The target is a heavy-metal-associated domain-containing protein from a Chloroflexota bacterium.

Target sequence: MATEITLEVPAVHCDSCVKTITRTLQALPTVVIADADPLTKLVRLEFEESAVSIGDIREALDEVGFSAED

Starting antibody Fv, numbered sequentially along each chain: VH: QVHLEESGGGLVKPGGSLRLSCVASGFPFDDYKMSWIRQAPGKGLEWLSYINAAGNSISNADSMKGRFTISRDNARSSLYLQVHSLRVEDTAVYYCARPRLIPLRGGKPTTHWGQGTLVTVSS VL: QSALTQPPSASGTPGQRVTISCSGSSSIFRDNRIHWYQQLPGTAPKLLIYSDNNRPSGVPDRFSGSRSGTSASLAISGLRSEDEADYYCAARDSRRRLYVFGTGTKVTVL

Predicted complex (target, then binder):
């Protein structure tokens, strides 16, 4: 069952940031970016909880310097 | 093959300092966060710190209390732990690790640990 | 900060099944998976189980992991003398940006 979430990623400010986030997250199992907006700093994505946890997603963002806030 | 080689351990007196090093090979070091873990003799594993791939974001365990500083040099594929004001209770094997378990492409786990370097703090 | 708690020891005779529990906070278990490491005497820890119940290549199928609520379990079936080691559960606390190791369990083969 797919889960959709929206994460706030304060460091996003340009199209290059969005490209990095998209590449990083879509390399994870089942993760698909629905929207990423450098103006609002919001990243909306879908994933299968059976394959990847929200903790895994946060870790991947953290690794590349785009940590998500709560 | 992924390899992590720690060095810089040894015998030091209380109050002394050391710089631990970890040289990485077999993977694109600058794509991964890295971590230090330690284990005192006869005790459990204690996570100390990690540093993101670029080296500009750091997370530390409370036990470090400002005495330990993690850093990295991506050009040399190296991770460092600078340890200051050493105490007898800092005696431990210090491990360098690539902590990431979930692979970027849904393959096999990517976590890897070095063999450790021993720091002995004794008067 | 959250801790992962394990029994300090467990034992069995060859061929028996041994289980090791790992308890933690609801926030860690809600957002993160539990991993297990085996540490043979004098060696670095080796990944044994990842993401609750997955075995890496080379880990025998007599090792299995499970979770329920705020507890995870490692089971060793068909216990062998070479299984005498220390076992640690581990998790990332993603909201605090920390890694946590369990308190550790020494398994003795009688």
């Amino acid at each position: 069952m797919a889960t959709e979430i929206t994460l706030e990623v304060p460091a996003v400010h340009c199209d290059s940031c969005v490209k990095t986030i998209t590449r990083t997250l879509q390399a994870l199992p089942t993760v698909v970016i629905a929207d990423a907006d450098p103006l609002t700093k919001l990243v909306r994505l879908e994933f299968e909880e059976s394959a990847v946890s929200i903790g895994d997603i946060r870790e991947a963002l953290d690794e590349v310097g785009f940590s998500a806030e709560d | 093959q992924v390899h992590l080689e720690e060095s810089g351990g040894g015998l030091v007196k209380p109050g002394g300092s050391l710089r631990l090093s970890c040289v990485a090979s077999g993977f694109p070091f600058d794509d991964y966060k890295m971590s230090w873990i330690r284990q005192a003799p006869g005790k459990g594993l204690e996570w100390l710190s990690y540093i993101n791939a670029a080296g500009n974001s750091i997370s530390n365990a409370d036990s470090m209390k400002g005495r330990f500083t993690i850093s990295r040099d991506n050009a040399r594929s190296s991770l460092y732990l600078q340890v200051h004001s050493l105490r007898v209770e800092d005696t431990a094997v210090y491990y360098c690790a690539r902590p990431r378990l979930i692979p970027l492409r849904g393959g096999k786990p990517t976590t890897h640990w070095g063999q450790g370097t021993l720091v002995t703090v004794s008067s | 900060q959250s801790a992962l708690t394990q029994p300090p020891s467990a034992s069995g005779t060859p061929g028996q099944r041994v289980t090791i529990s790992c308890s933690g906070s609801s926030s860690i278990f809600r957002d993160n998976r539990i991993h297990w490491y085996q540490q043979l005497p004098g060696t670095a820890p080796k990944l044994l189980i990842y993401s609750d119940n997955n075995r890496p290549s080379g880990v025998p199928d007599r090792f299995s992991g499970s979770r329920s609520g705020t507890s995870a379990s490692l089971a060793i079936s068909g216990l062998r003398s070479e299984d005498e080691a220390d076992y640690y559960c581990a998790a990332r606390d993603s909201r605090r940006r920390l890694y946590v190791f369990g308190t550790g369990t020494k398994v003795t083969v009688l």

Nothing here was measured: all structures and effects on binding are computed predictions.

The first candidate carries heavy-chain P28T in CDR-H1 and is predicted to be neutral. Neither proline nor threonine makes a persistent contact with the target here. A salt bridge between light-chain Arg95 and target Asp70 disappears without evident cost, and the starting design remains the current lead.

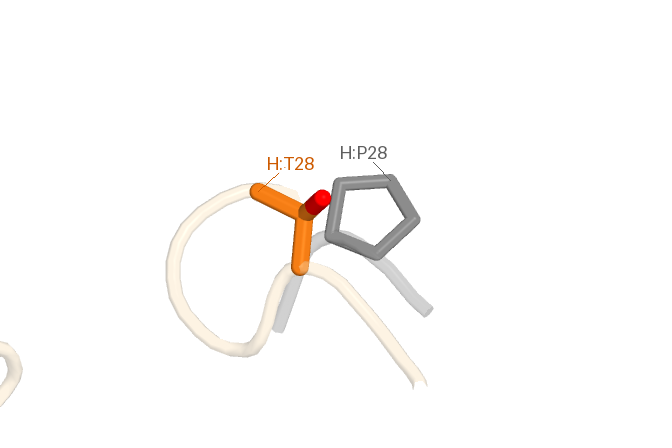
Heavy-chain P28T, with the old side chain in gray and the new in orange; target residues, blue in the close-ups, are too distant to be drawn here. These views use one predicted model apiece and draw its polar contacts as dashes; the text follows the consensus of the predictions, so the two can differ.

With light-chain R33Y in CDR-L1, predicted affinity decreases sharply. Arg33 donates a hydrogen bond to the backbone of target Glu49 and rests against target Ser53, whereas the tyrosine variant cannot be placed reliably on the target. A long, flexible, cationic side chain probably suits this loop better than a rigid ring.

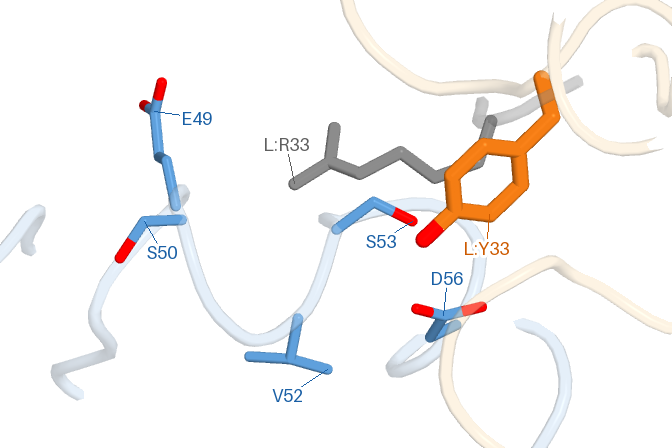
Light-chain R33Y with target Glu49, Ser50, Val52, Ser53 and Asp56.

A candidate combining heavy-chain P103F with light-chain R95Y and Y99D is predicted to bind more weakly. In CDR-H3, Phe103 turns the proline's glancing contact into packing against target Leu28, Pro29, Val52 and Asp56. In CDR-L3, Tyr95 lies against target Arg58 and Asp70 but forms no salt bridge, and Asp99 loses the tyrosine's hydrogen bond to target Glu59. The pose shifts, and heavy-chain Lys33 loses contacts with target Asp62 and Glu63, although heavy-chain Lys108 pairs with the latter. Adding a carboxylate near this acidic surface may be costly, but the individual effects cannot be separated.

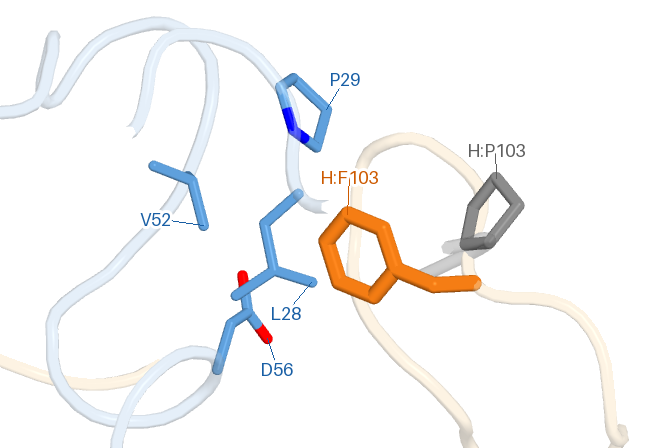
Heavy-chain P103F with target Leu28, Pro29, Val52 and Asp56.

Heavy-chain A53P with light-chain S94Y and Y99F underperforms in silico. Ala53, in CDR-H2, forms a backbone-to-backbone hydrogen bond with target Glu63; proline, which has no amide hydrogen, merely leans against that residue. Phe99 lacks the hydroxyl that bonds to target Glu59. Tyr94 adds target Ile54 to the serine's contacts with Gly55 and Arg58, but the extra packing may not repay the lost hydrogen bonds.

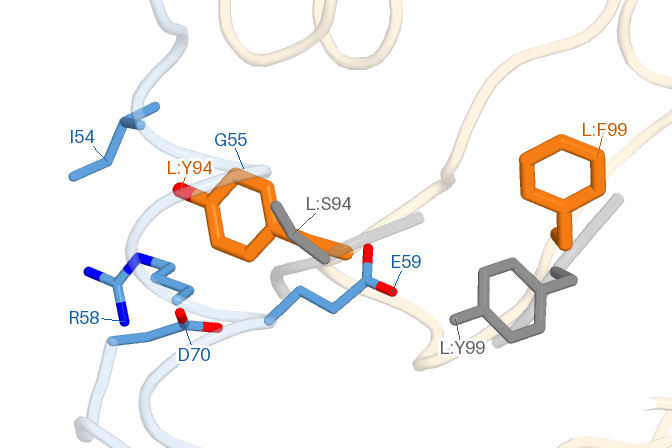
Light-chain S94Y and Y99F with target Ile54, Gly55, Arg58, Glu59 and Asp70.

Heavy-chain Y32S leaves predicted affinity essentially unchanged. Both side chains only graze target Glu63, so the ring in this CDR-H1 position appears dispensable. Neighboring heavy-chain Lys33 loses its salt bridge to target Asp62, while light-chain Arg95 moves away from the like-charged target Arg58. The mutation is not retained.

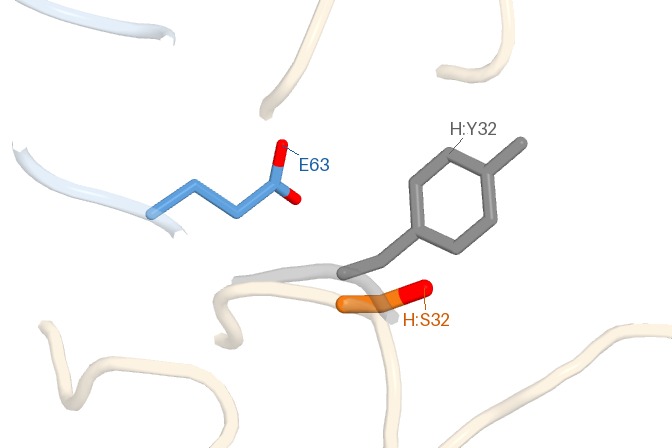
Heavy-chain Y32S with target Glu63.

Light-chain N32H, in CDR-L1, is predicted to destabilize the complex. Asn32 lightly brushes target Ser53 and Gly55, and the larger histidine presses against Gly55. Heavy-chain Lys33 then trades its salt bridge with target Asp62 for one with Glu63 and loses its backbone hydrogen bond, while heavy-chain Tyr50 stops bonding to Asp62. Added bulk may be nudging the antibody out of position.

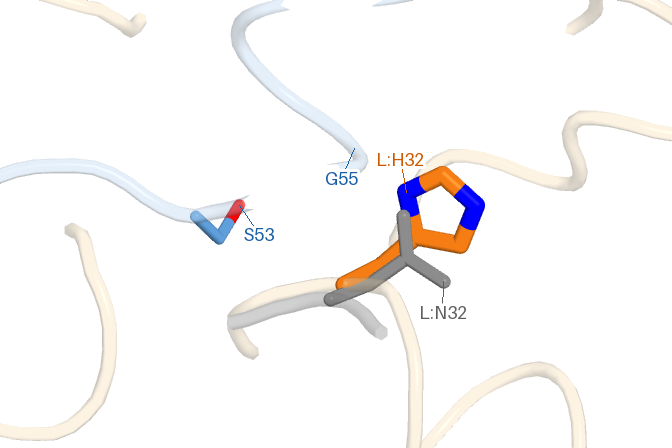
Light-chain N32H with target Ser53 and Gly55.

For light-chain R95T, predicted affinity increases. Arg95 pairs with target Asp70 but also sits close to target Arg58; threonine engages neither, and light-chain Arg92 now lies against Arg58. Relief of charge repulsion is a plausible reason, though an incomplete one, since heavy-chain Lys33 and Tyr50 lose polar contacts with target Asp62 and Glu63. This candidate becomes the current lead.

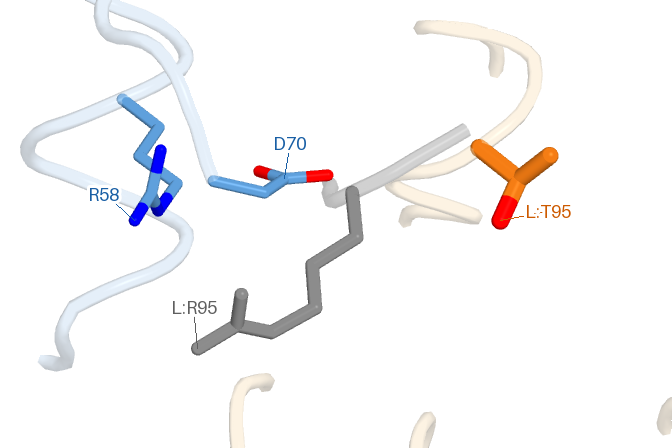
Light-chain R95T with target Arg58 and Asp70.

Light-chain N32L is predicted to be strongly deleterious, and no dependable binding mode emerges. The asparagine's slight contacts with target Ser53 and Gly55 do not explain so large an effect. Taken with the histidine result, it suggests that space is tight here or that Asn32 helps shape CDR-L1.

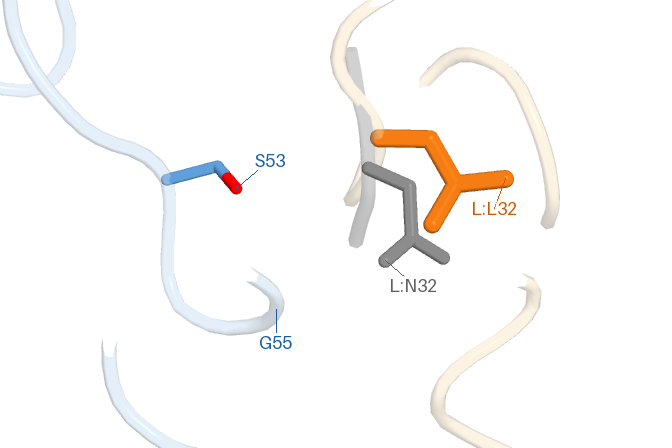
Light-chain N32L with target Ser53 and Gly55.

Light-chain R33Y, now in the Thr95 background, is predicted to bind much more weakly than the current lead. The mutation again removes the arginine that engages the target's Glu49 backbone and Ser53, and again the placement of the antibody becomes uncertain. The need for Arg33 thus appears to hold in both backgrounds.

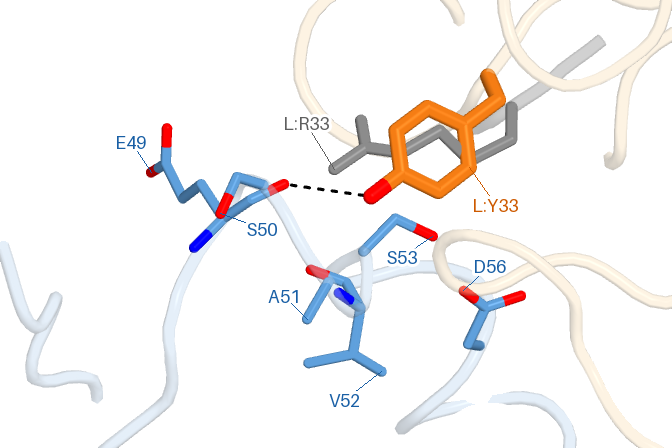
Light-chain R33Y with target Glu49, Ser50, Ala51, Val52, Ser53 and Asp56.

Heavy-chain R100Y, L104S and R105K, all in CDR-H3, together underperform severely in silico. Tyr100 gives up the salt bridge to target Glu63, and Ser104 only skims target Ala27, against which leucine was seated. In the current lead, Arg105 hydrogen-bonds to the backbone of target Gln26, Ala27, Leu28 and Val31, where a helix runs into a loop. Lys105 keeps the charge but makes no lasting contact, perhaps because it cannot span several carbonyls as a guanidinium group can. Any of these losses could contribute.

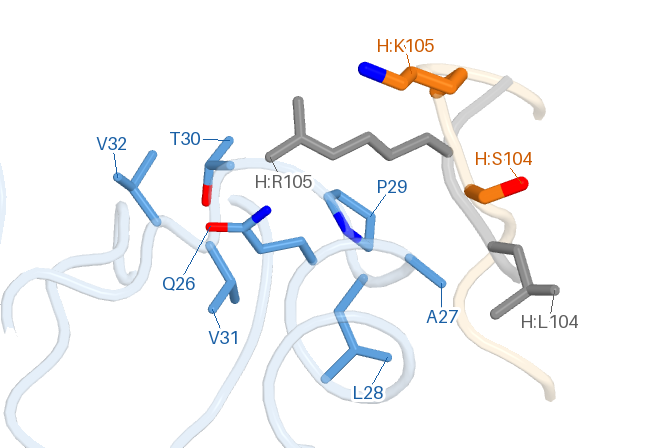
Heavy-chain R105K and L104S with target residues Gln26 through Val32.

Combining heavy-chain R100Y with light-chain N32S and Y99F causes a large decrease in predicted affinity. The mutations remove the groups that bind target Glu63 and Glu59, namely the Arg100 guanidinium and the Tyr99 hydroxyl, and shorten the sensitive Asn32. The resulting complex is too uncertain to inspect, so the loss cannot be assigned to one site.

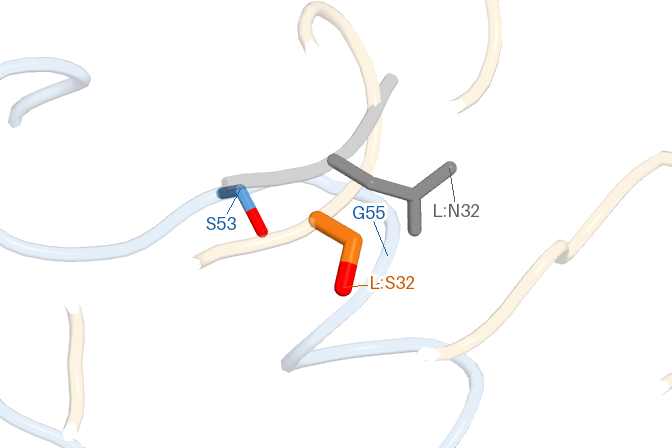
Light-chain N32S with target Ser53 and Gly55.

Heavy-chain R105Y with light-chain N32T and R92W is predicted to destabilize the complex greatly. Tyrosine is unlikely to reproduce the Arg105 hydrogen bonds to the target backbone, and threonine introduces branching near target Gly55. Tryptophan replaces Arg92, which lies along target Arg58 and Glu59 and pairs with Asp62. No credible arrangement is obtained, leaving the separate contributions unresolved.

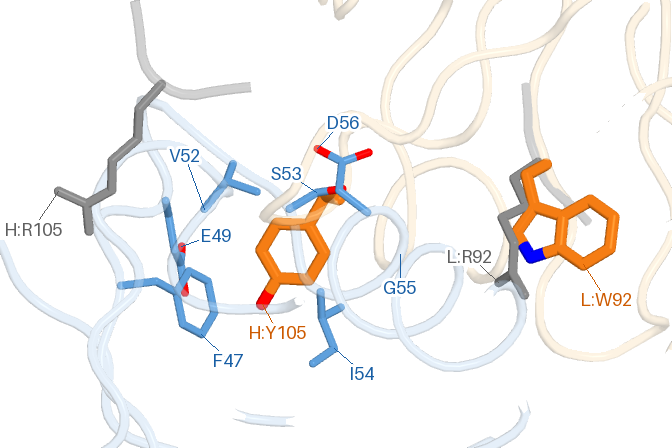
Heavy-chain R105Y and light-chain R92W, superimposed on the current lead's pose, with target Phe47, Glu49 and Val52 through Asp56.

The candidate carrying light-chain R92Y is predicted to bind much more tightly. This CDR-L3 position gives up its salt bridge to target Asp62 and its contact with target Arg58, while the ring lies against target Glu59. Heavy-chain Lys33 switches its salt bridge from Glu59 to Asp62 and regains its backbone hydrogen bond to Glu63, and heavy-chain Tyr50 bonds to Asp62 again. A neutral ring of this size may fit the helix well while easing the crowding of positive charges near target Arg58. The candidate becomes the current lead, carrying light-chain Tyr92 and Thr95.

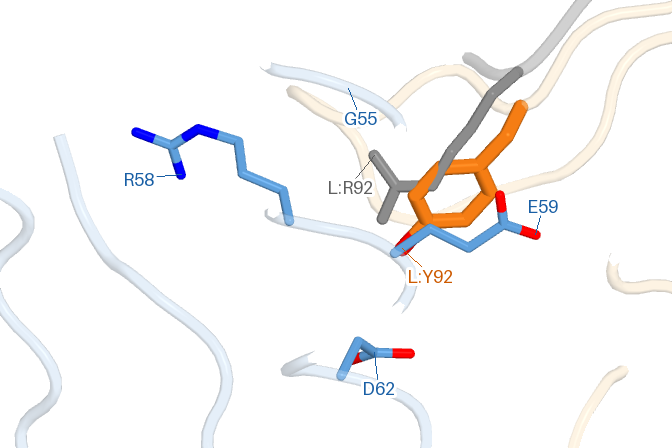
Light-chain R92Y with target Gly55, Arg58, Glu59 and Asp62.

Predicted affinity decreases steeply with heavy-chain N52F in CDR-H2. Asn52 makes only marginal contact with target Asp62, Glu63 and Gly65, whereas phenylalanine sits directly against the two acidic residues. Heavy-chain Lys33 and Tyr50 both release Asp62, although light-chain Tyr92 and Arg97 gain contacts with it. The ring may shield the carboxylates from water without offering them a polar partner.

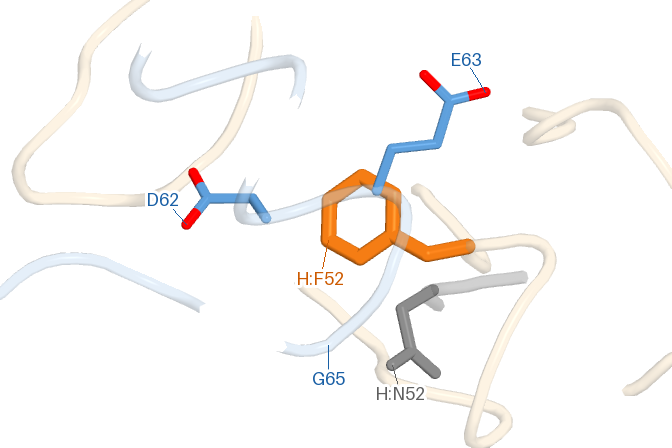
Heavy-chain N52F with target Asp62, Glu63 and Gly65.

Heavy-chain Y32A and K33M with light-chain T95R outperform the current lead in silico. Met33 cannot form the lysine's salt bridge, but it lies against target Asp62 and Glu63 and keeps the backbone hydrogen bond to Glu63. Asp62 loses heavy-chain Tyr50 as a partner, gaining a hydrogen bond from light-chain Tyr92 and closer contact with light-chain Arg97. Ala32 remains peripheral, and the restored Arg95 only grazes target Asp70, with no sign of its earlier approach to Arg58. No mutation can be credited alone, and all three are carried into the new current lead.

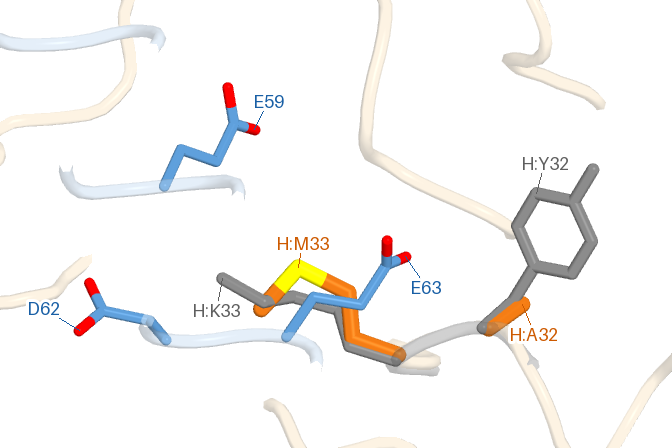
Heavy-chain K33M and Y32A with target Glu59, Asp62 and Glu63.

Heavy-chain A53P with light-chain R96L and Y99T is predicted to be highly deleterious. Pro53 again forfeits the backbone hydrogen bond to target Glu63, and heavy-chain Met33 loses its own. Thr99 does not reach target Glu59, which tyrosine both touched and hydrogen-bonded. Position 96 stays clear of the target with either residue, so the lost bonds to the acidic helix are the likelier cause.

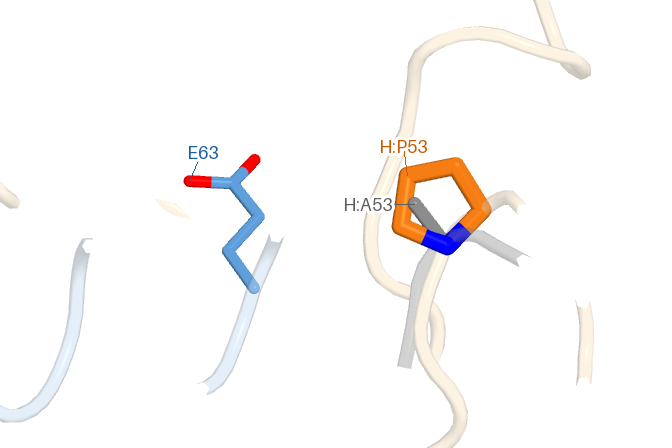
Heavy-chain A53P with target Glu63.

Light-chain R95K is predicted to be neutral. Lysine, like arginine, has only a faint contact with target Asp70, consistent with a position at the edge of the interface. The current lead keeps Arg95.

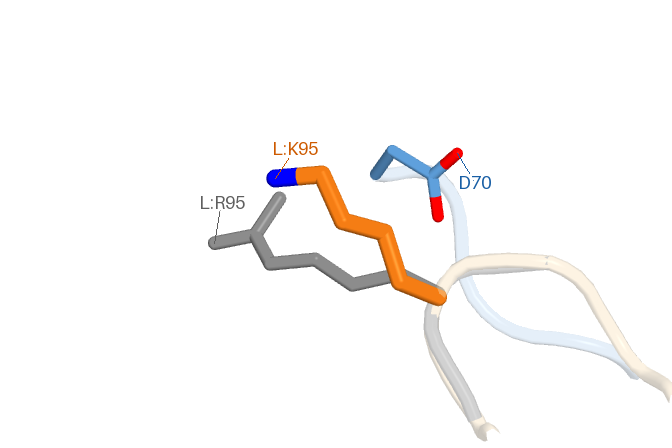
Light-chain R95K with target Asp70.

Light-chain Y92W is predicted to bind far more weakly, with no well-defined complex. Tyr92 rests on target Glu59 and hydrogen-bonds to target Asp62. The broader indole lacks that hydroxyl and may not fit against the helix, so aromatic character alone seems insufficient.

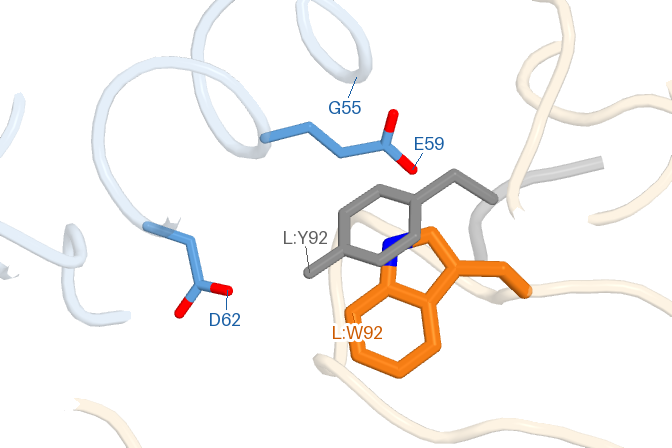
Light-chain Y92W with target Gly55, Glu59 and Asp62.

The best design overall carries heavy-chain Y32A and K33M and light-chain R92Y, with light-chain position 95 back at its original arginine. It is predicted to bind much more tightly than the starting design, through a confidently modelled interface.

Final sequence: VH: QVHLEESGGGLVKPGGSLRLSCVASGFPFDDAMMSWIRQAPGKGLEWLSYINAAGNSISNADSMKGRFTISRDNARSSLYLQVHSLRVEDTAVYYCARPRLIPLRGGKPTTHWGQGTLVTVSS VL: QSALTQPPSASGTPGQRVTISCSGSSSIFRDNRIHWYQQLPGTAPKLLIYSDNNRPSGVPDRFSGSRSGTSASLAISGLRSEDEADYYCAAYDSRRRLYVFGTGTKVTVL

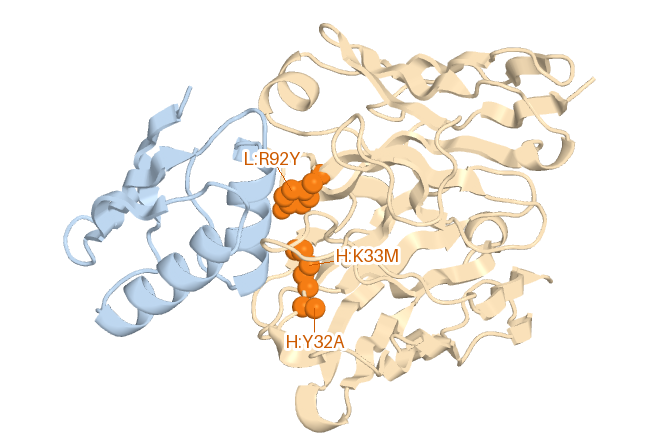
The whole final complex, with the target in pale blue, the antibody in pale orange and side chains that differ from the start as orange spheres.

The predictions favor a binder that engages the target's acidic helix, from Asp56 to Glu63, with a mixture of charges, hydroxyls and backbone hydrogen bonds. Heavy-chain Arg100 pairs with target Glu63, and light-chain Arg97 with target Asp62. Light-chain Tyr92 and Tyr99 supply hydroxyls to Asp62 and Glu59, respectively, with Tyr92 giving the largest predicted gain from a single mutation. The backbones of heavy-chain Met33 and Ala53 also bond to Glu63. Not every target carboxylate needs another positive charge, since the favored design has neutral residues at heavy-chain position 33 and light-chain position 92.

Beside the helix, the favored design uses long arginine side chains to reach the target backbone: heavy-chain Arg105 around Gln26 to Val31, and light-chain Arg33 at Glu49. Heavy-chain Ile102 and Leu104 cover target Asp56 and Ala27, while light-chain Asp31 and Ser94 meet the start of the acidic helix. Heavy-chain positions 28 and 32 and light-chain position 95 appear more tolerant.

The predictions disfavor tyrosine at light-chain position 33, tryptophan at light-chain position 92, phenylalanine at heavy-chain position 52, and histidine or leucine in place of light-chain Asn32. They also argue against proline at heavy-chain position 53 and against replacing heavy-chain Arg100, heavy-chain Arg105 or light-chain Tyr99, although those mutations appear only in combinations.